# Side-chain substitutions in a minibinder against P53 and DNA damage-regulated protein 1

The target was P53 and DNA damage-regulated protein 1 from Trypanosomatidae.

Target sequence: MEKDLDAERANIEIAAEEVAEAKQYLIDLDRRKNQYREARRKILSTQPEEDLWILSGGSTFVSCELSHSDTLKYFEWRLQQCDNEIEEAREDLKLKVAALAELEGADSALARLYEGFKLKEMP

Starting binder sequence: QFFDEDFGLELYPRGGIEPALREVLKRLKSRKLSDEKRERAVQRVIENLREFFPNKPIRVLTVSL

Nothing reported here was measured; all structures and binding outcomes were computed.

## 1. Leu11Asp

The Leu11Asp variant was predicted to bind neither better nor worse than the starting design, which remained the baseline. In the binder's first strand, Leu11 had rested against target Ile43, Ile54 and Phe75. Aspartate, short and charged, was a poor match for this hydrophobic patch and made no lasting contact. The binder shifted, and its Leu9 and Glu10 lost their hold on target Tyr36 and Leu55. Meanwhile, binder Phe2 reached target Trp53 and Phe61, and binder Phe3 reached target Gln35, which may have offset the losses.

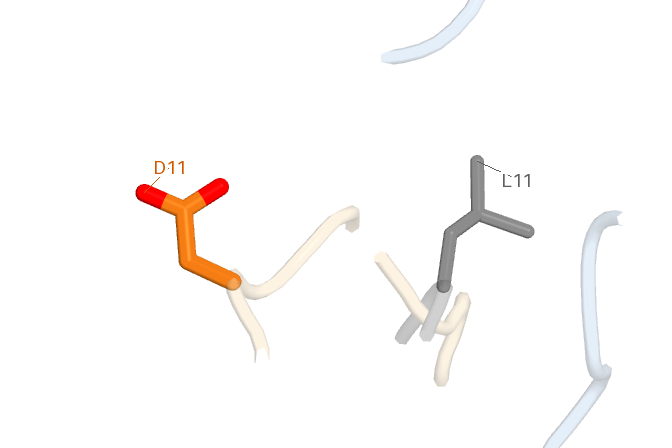
Leu11Asp, with the old binder overlaid on the new pose, the old side chain gray and the new one orange; target residues, blue in close-ups, are here too distant to be drawn. Here and below, any dashes link polar atoms that lie close in one sampled model; the text follows the consensus of the predictions, so the two can differ.

## 2. Asp4Gln

For binding to the target, Asp4Gln was predicted to be neutral, and it was not kept. In the binder's N-terminal loop, aspartate and glutamine alike only grazed target Arg32. Removing a negative charge near an arginine can forfeit an attraction, but so marginal a contact probably had little to lose.

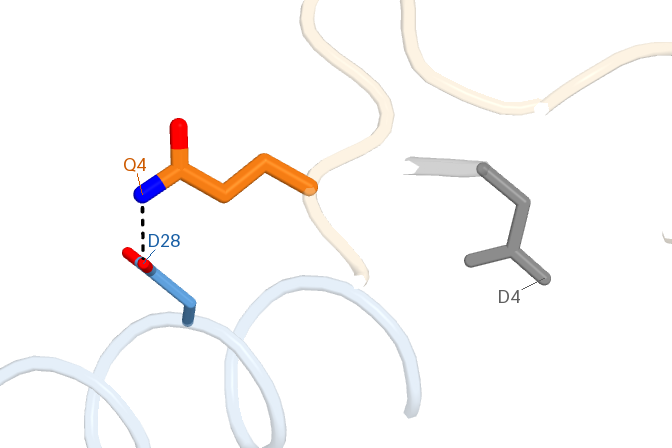
Asp4Gln and target Asp28, with the old binder overlaid on the new pose.

## 3. Pro13Tyr

When modelled, Pro13Tyr appeared to leave binding unaffected, so proline stayed. This first-strand residue had brushed target Asp51, Leu52 and Trp53, and the larger tyrosine met target Glu50, Asp51 and Leu52 just as lightly. Binder Leu33 and Ile46 gained contacts with target Gly57 and Val62, respectively, while binder Arg14 lost its backbone hydrogen bond to target Asp51. These changes may have cancelled out.

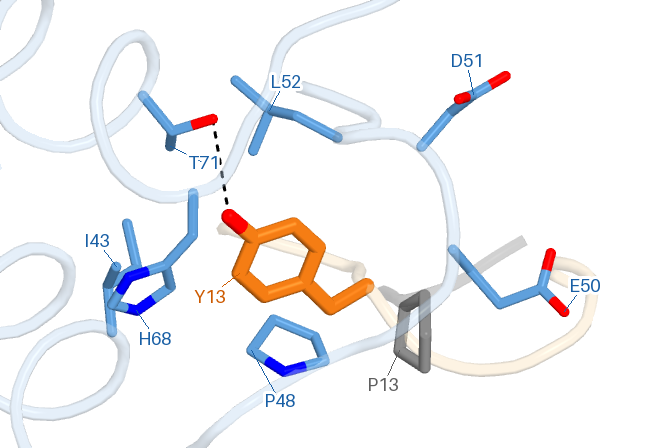
Pro13Tyr with target Ile43, Pro48, Glu50, Asp51, Leu52, His68 and Thr71.

## 4. Glu51Trp

The Glu51Trp variant's predicted affinity was maintained, and the baseline was unchanged. Glu51, in the binder's second helix, lay against target Trp77, as did its replacement. The indole offered far more nonpolar surface but found no additional partner, which may explain why the extra bulk brought no gain.

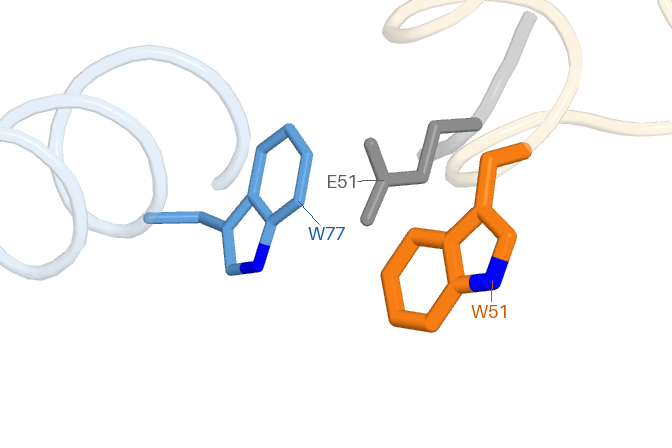
Glu51Trp beside target Trp77.

## 5. Phe53Arg

Set against the baseline, the predicted affinity of the Phe53Arg variant came out ahead, and the substitution was carried forward. In the loop after the binder's second helix, phenylalanine had contacted target Cys64, Leu66, Asp70 and Tyr74. Arginine exchanged this packing for a salt bridge to Asp70. Binder Phe52 also reached target Leu66, and binder Val42 gained a backbone hydrogen bond to target Ser56, although the bond between binder Arg14 and target Asp51 disappeared. A flexible, polar side chain may have suited this partly charged surface better than an aromatic ring; the comparison did not isolate the salt bridge as the cause.

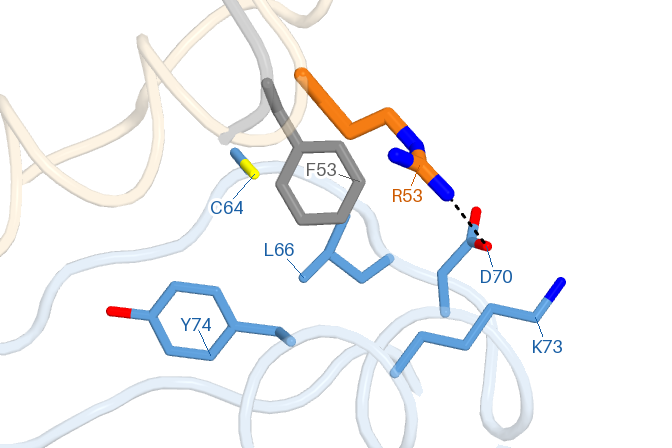
Phe53Arg with target Cys64, Leu66, Asp70, Lys73 and Tyr74.

## 6. Gly15Ser

In the predictions, the Gly15Ser variant looked like a better binder than the baseline, and Ser15 was retained alongside Arg53. Glycine, early in the binder's first helix, had hydrogen-bonded to target Glu50 through its backbone alone. Serine preserved that bond and added one from its side chain. A small hydroxyl group is a natural partner for an acidic loop residue, and this addition plausibly accounted for the gain.

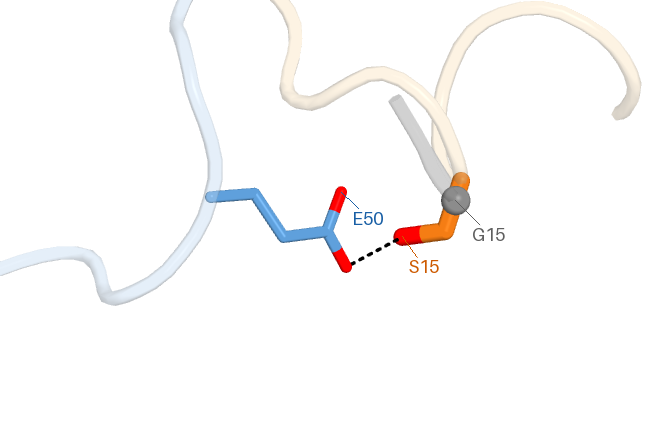
Gly15Ser beside target Glu50.

## 7. Arg53Glu

Arg53Glu was computed to be neutral for binding, and arginine was retained. Reversing the charge removed the salt bridge to target Asp70, and glutamate leaned on target Leu66 instead. Binder Val42 lost its hydrogen bond to target Ser56, and binder Phe52 its contact with Asp70. That these losses were tolerated suggested that arginine's advantage over phenylalanine owed more to polarity or flexibility than to positive charge.

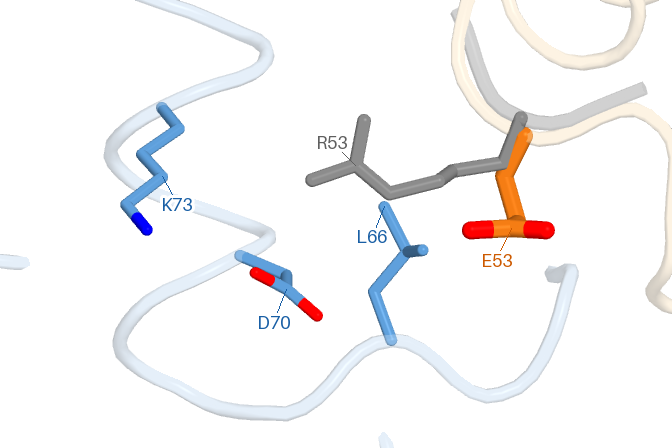
Arg53Glu with target Leu66, Asp70 and Lys73.

## 8. Asp6His

The substitution modelled next, Asp6His, appeared not to alter binding and was set aside. Aspartate in the binder's N-terminal loop had touched target Gly57, whereas histidine found no stable partner. Binder Val42 lost its hydrogen bond to target Ser56, and binder Phe52 and Arg59 lost packing against target Asp70 and Glu65, respectively. The contacts did not explain why this carried no evident cost.

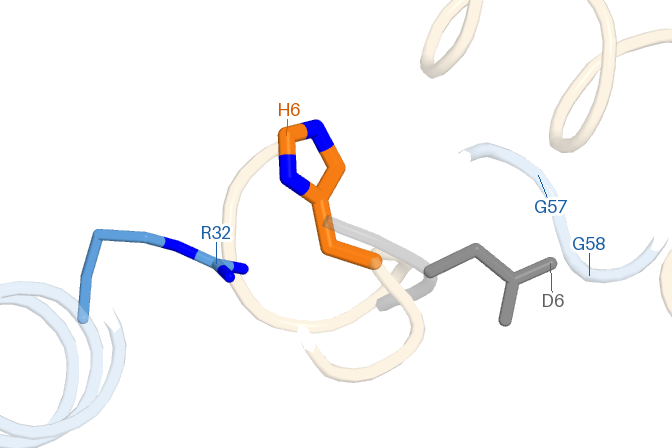
Asp6His with target Arg32, Gly57 and Gly58.

## 9. Arg53Lys

The Arg53Lys variant's computed affinity held steady, so the baseline kept arginine. Lysine reproduced the salt bridge from this binder loop to target Asp70 and also rested against target Leu66. Both side chains carry a positive charge on a long, flexible stem, which probably made them interchangeable here.

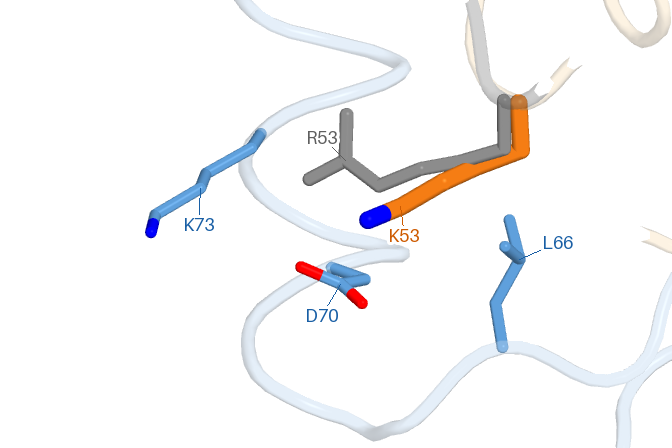
Arg53Lys with target Leu66, Asp70 and Lys73.

## 10. Glu10Lys

The predicted affinity of the Glu10Lys variant came out even with the baseline, and glutamate stayed. From the binder's first strand, either residue lay against target Leu55 and shared a backbone hydrogen bond with it. Strand pairing uses main-chain atoms, and both side chains offer methylene groups for packing, so the terminal charge apparently mattered little.

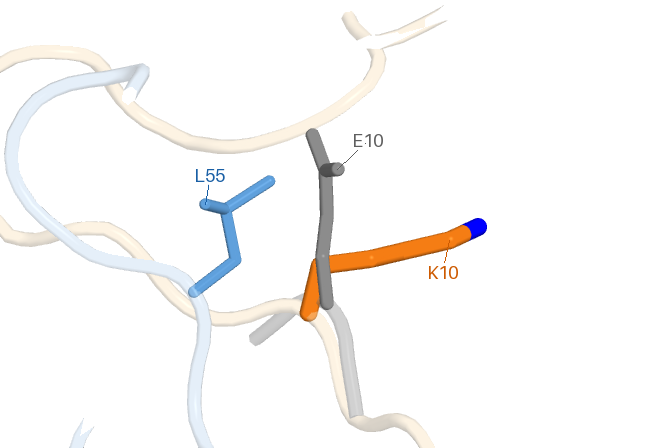
Glu10Lys beside target Leu55.

## 11. Pro13Tyr

Modelled again, now with Ser15 and Arg53 present, Pro13Tyr looked like neither a better nor a worse binder than the baseline and was not adopted. In this background, proline contacted target Glu50. Tyrosine kept that contact, extended to target Pro48 and Leu52, and hydrogen-bonded to target Thr46, while binder Arg59 lost its packing against target Glu65. Richer local contacts thus did not guarantee stronger predicted binding.

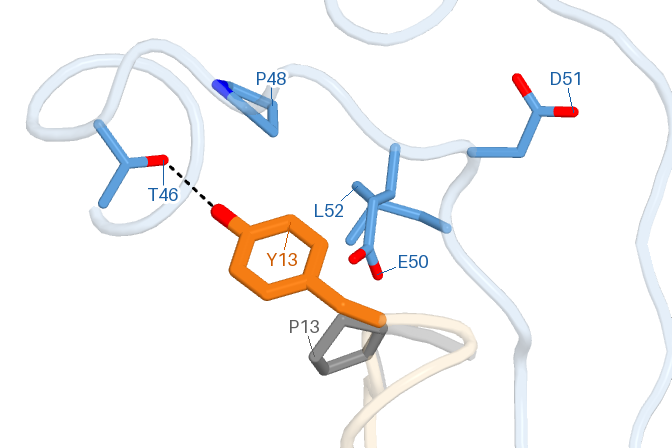
Pro13Tyr with target Thr46, Pro48, Glu50, Asp51 and Leu52.

## 12. Leu49Tyr

For binding to the target, Leu49Tyr was predicted to be beneficial, and it joined Ser15 and Arg53 in the baseline. From the binder's second helix, leucine had reached target Cys64 and Tyr74. Tyrosine kept both and added target Ile54, Val62 and Leu66, suggesting that its ring filled the largely hydrophobic space between the target's strands and helix more completely. Nearby, binder Arg53 also met Leu66. Binder Pro57 gained packing and a backbone hydrogen bond with target Glu65, as binder Lys56 released Cys64 and Glu65.

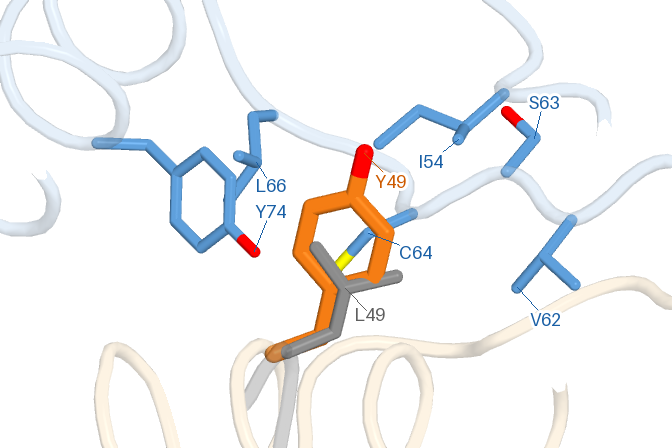
Leu49Tyr with target Ile54, Val62, Ser63, Cys64, Leu66 and Tyr74.

## 13. Arg38Leu

In the model, Arg38Leu appeared to leave binding unchanged, and it was not carried forward. At this position in the binder's second helix, both residues lay against target Gly57, a contact that seemed to need no charge. Elsewhere, binder Arg59 traded its salt bridge to target Glu65 for a hydrogen bond to target Ser63, and binder Leu11 lost touch with target Ile43.

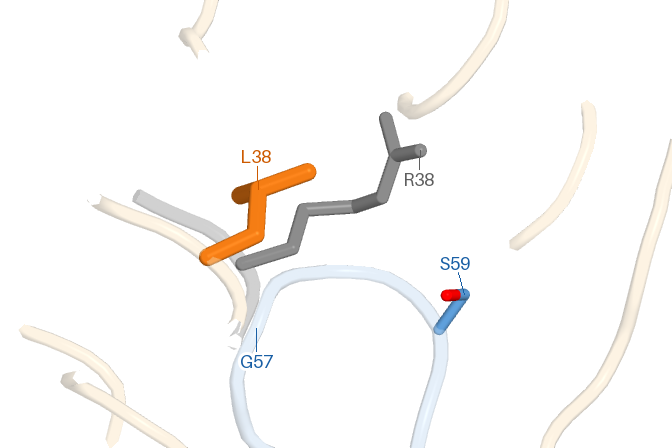
Arg38Leu with target Gly57 and Ser59.

## 14. Ala41Glu

The Ala41Glu variant's predicted affinity was preserved, and alanine remained. This residue in the binder's second helix hydrogen-bonded to target Ser56 through its backbone both before and after the substitution. The added carboxylate formed no new interaction, consistent with a contribution made mainly by the main chain.

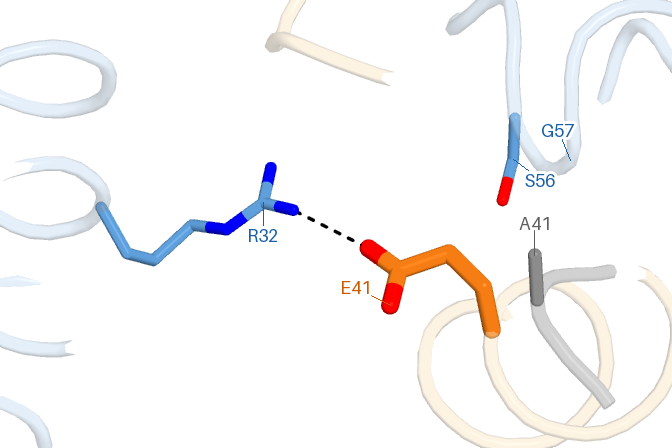
Ala41Glu with target Arg32, Ser56 and Gly57.

## 15. Arg59Asn

Compared with the baseline, the computed affinity of the Arg59Asn variant came out level, and arginine was kept. In the binder's second strand, both residues contacted target Trp53 and paired with the backbone of target Ser63. Asparagine gave up arginine's packing and salt bridge with target Glu65 but hydrogen-bonded to Ser63 and Glu65, so one set of polar contacts may have replaced another. Binder Tyr49 also gained contact with Ser63, while binder Leu11 parted from target Ile43.

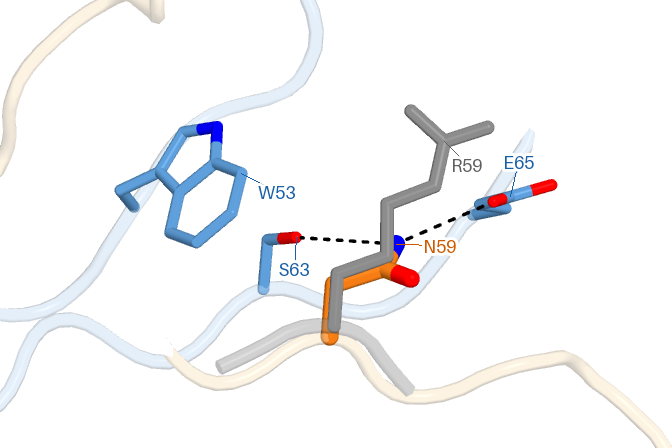
Arg59Asn with target Trp53, Ser63 and Glu65.

## 16. Tyr49Trp

The Tyr49Trp variant looked like a worse binder than the baseline in the predictions, and tyrosine was retained. Tryptophan still reached target Ile54, Cys64, Leu66 and Tyr74 from the second helix, but it missed target Val62, and binder Phe52 lost contact with target Asp70. With both the smaller leucine and the larger tryptophan behind tyrosine, the site seemed to reward a matching shape over sheer size.

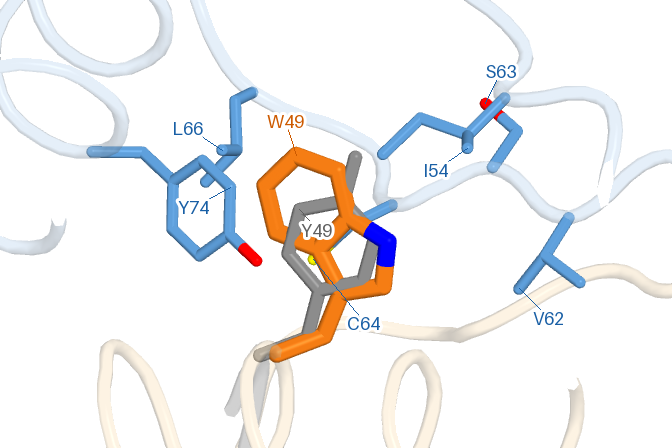
Tyr49Trp with target Ile54, Val62, Ser63, Cys64, Leu66 and Tyr74.

## 17. Arg14Phe

For predicted binding, Arg14Phe was neutral, and the baseline stood. At the start of the binder's first helix, phenylalanine preserved both the backbone hydrogen bond to target Glu50 and the contact with target Trp53. Guanidinium and phenyl groups can each lie against an indole, which may explain the equivalence. A new contact between binder Val24 and target Ser59 brought no evident benefit.

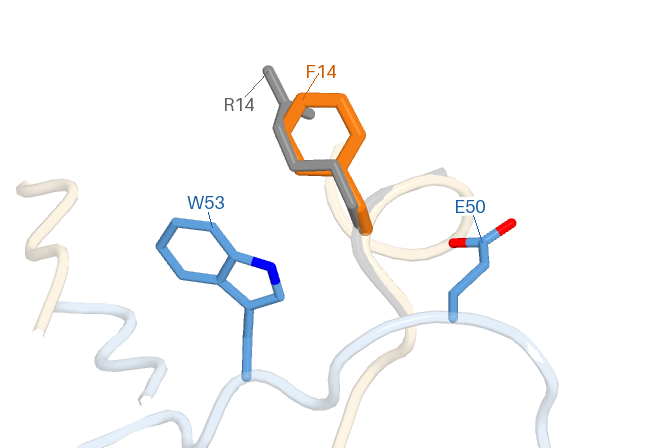
Arg14Phe with target Glu50 and Trp53.

## 18. Phe52His

When Phe52His was modelled, it appeared to impair binding severely, and it was rejected. At the end of the binder's second helix, phenylalanine had nestled among target Leu66, Asp70, Lys73, Tyr74 and Trp77. With histidine, the binder could not be placed reliably on the target, so no new contacts could be assigned. The smaller, more polar imidazole was presumably a poor substitute against these aromatic rings and aliphatic surfaces.

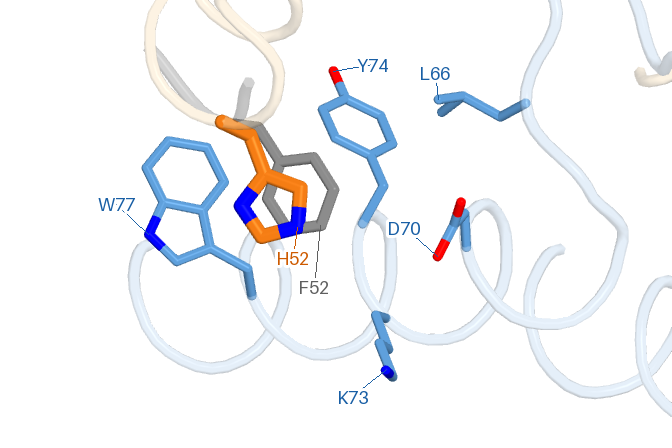
Phe52His with target Leu66, Asp70, Lys73, Tyr74 and Trp77.

## 19. Phe2Leu

The Phe2Leu variant's predicted affinity was maintained, and the substitution was not kept. Near the binder's N-terminus, phenylalanine had only skimmed target Arg32, and leucine made no persistent contact, so little was probably at stake. Binder Asp4 came close to the similarly charged target Asp28 without an apparent penalty.

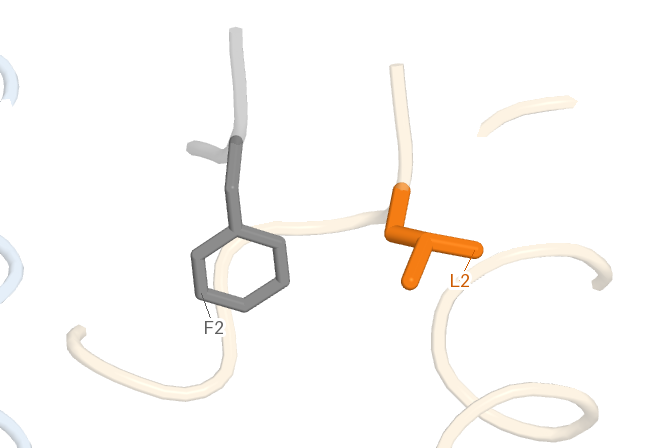
Phe2Leu, with the old binder overlaid on the new pose and no target residue near enough to draw.

## The final design and the target's preferences

The best design overall combined Gly15Ser, Leu49Tyr and Phe53Arg. It was predicted to bind far better than the starting design, and its interface was modelled with confidence.

Final binder sequence: QFFDEDFGLELYPRSGIEPALREVLKRLKSRKLSDEKRERAVQRVIENYREFRPNKPIRVLTVSL

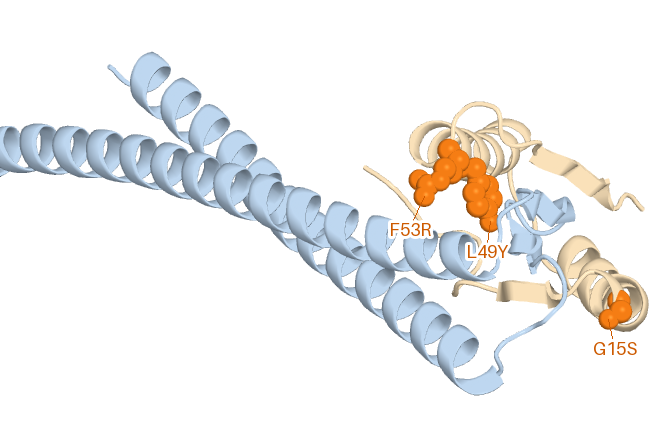
The final complex, with the target pale blue, the binder pale orange and the side chains introduced by Gly15Ser, Leu49Tyr and Phe53Arg as orange spheres.

The modelled interface rested on strand pairing and helix packing. Binder Glu10 and Tyr12 paired with the backbone of target Leu55 and Trp53, and binder Arg59, Leu61 and Val63 with that of target Ser63, Phe61 and Ser59. Binder Leu11 and Val45 covered hydrophobic surface around target Ile54, although aspartate at position 11 had been tolerated through a shift in pose.

Within this framework, the predictions favored phenylalanine at binder position 52, against target Tyr74 and Trp77, and tyrosine at position 49, spanning target Val62 and Tyr74. They also favored a small hydrogen-bond donor, serine, at binder position 15 beside target Glu50, and a flexible, charged residue of either sign at position 53. They argued against histidine at 52 most strongly, and against leucine or tryptophan in place of Tyr49. Substitutions in the binder's N-terminal loop, changes of charge at positions 10, 14, 38, 41 and 59, and added aromatic bulk at 13 or 51 offered no predicted advantage.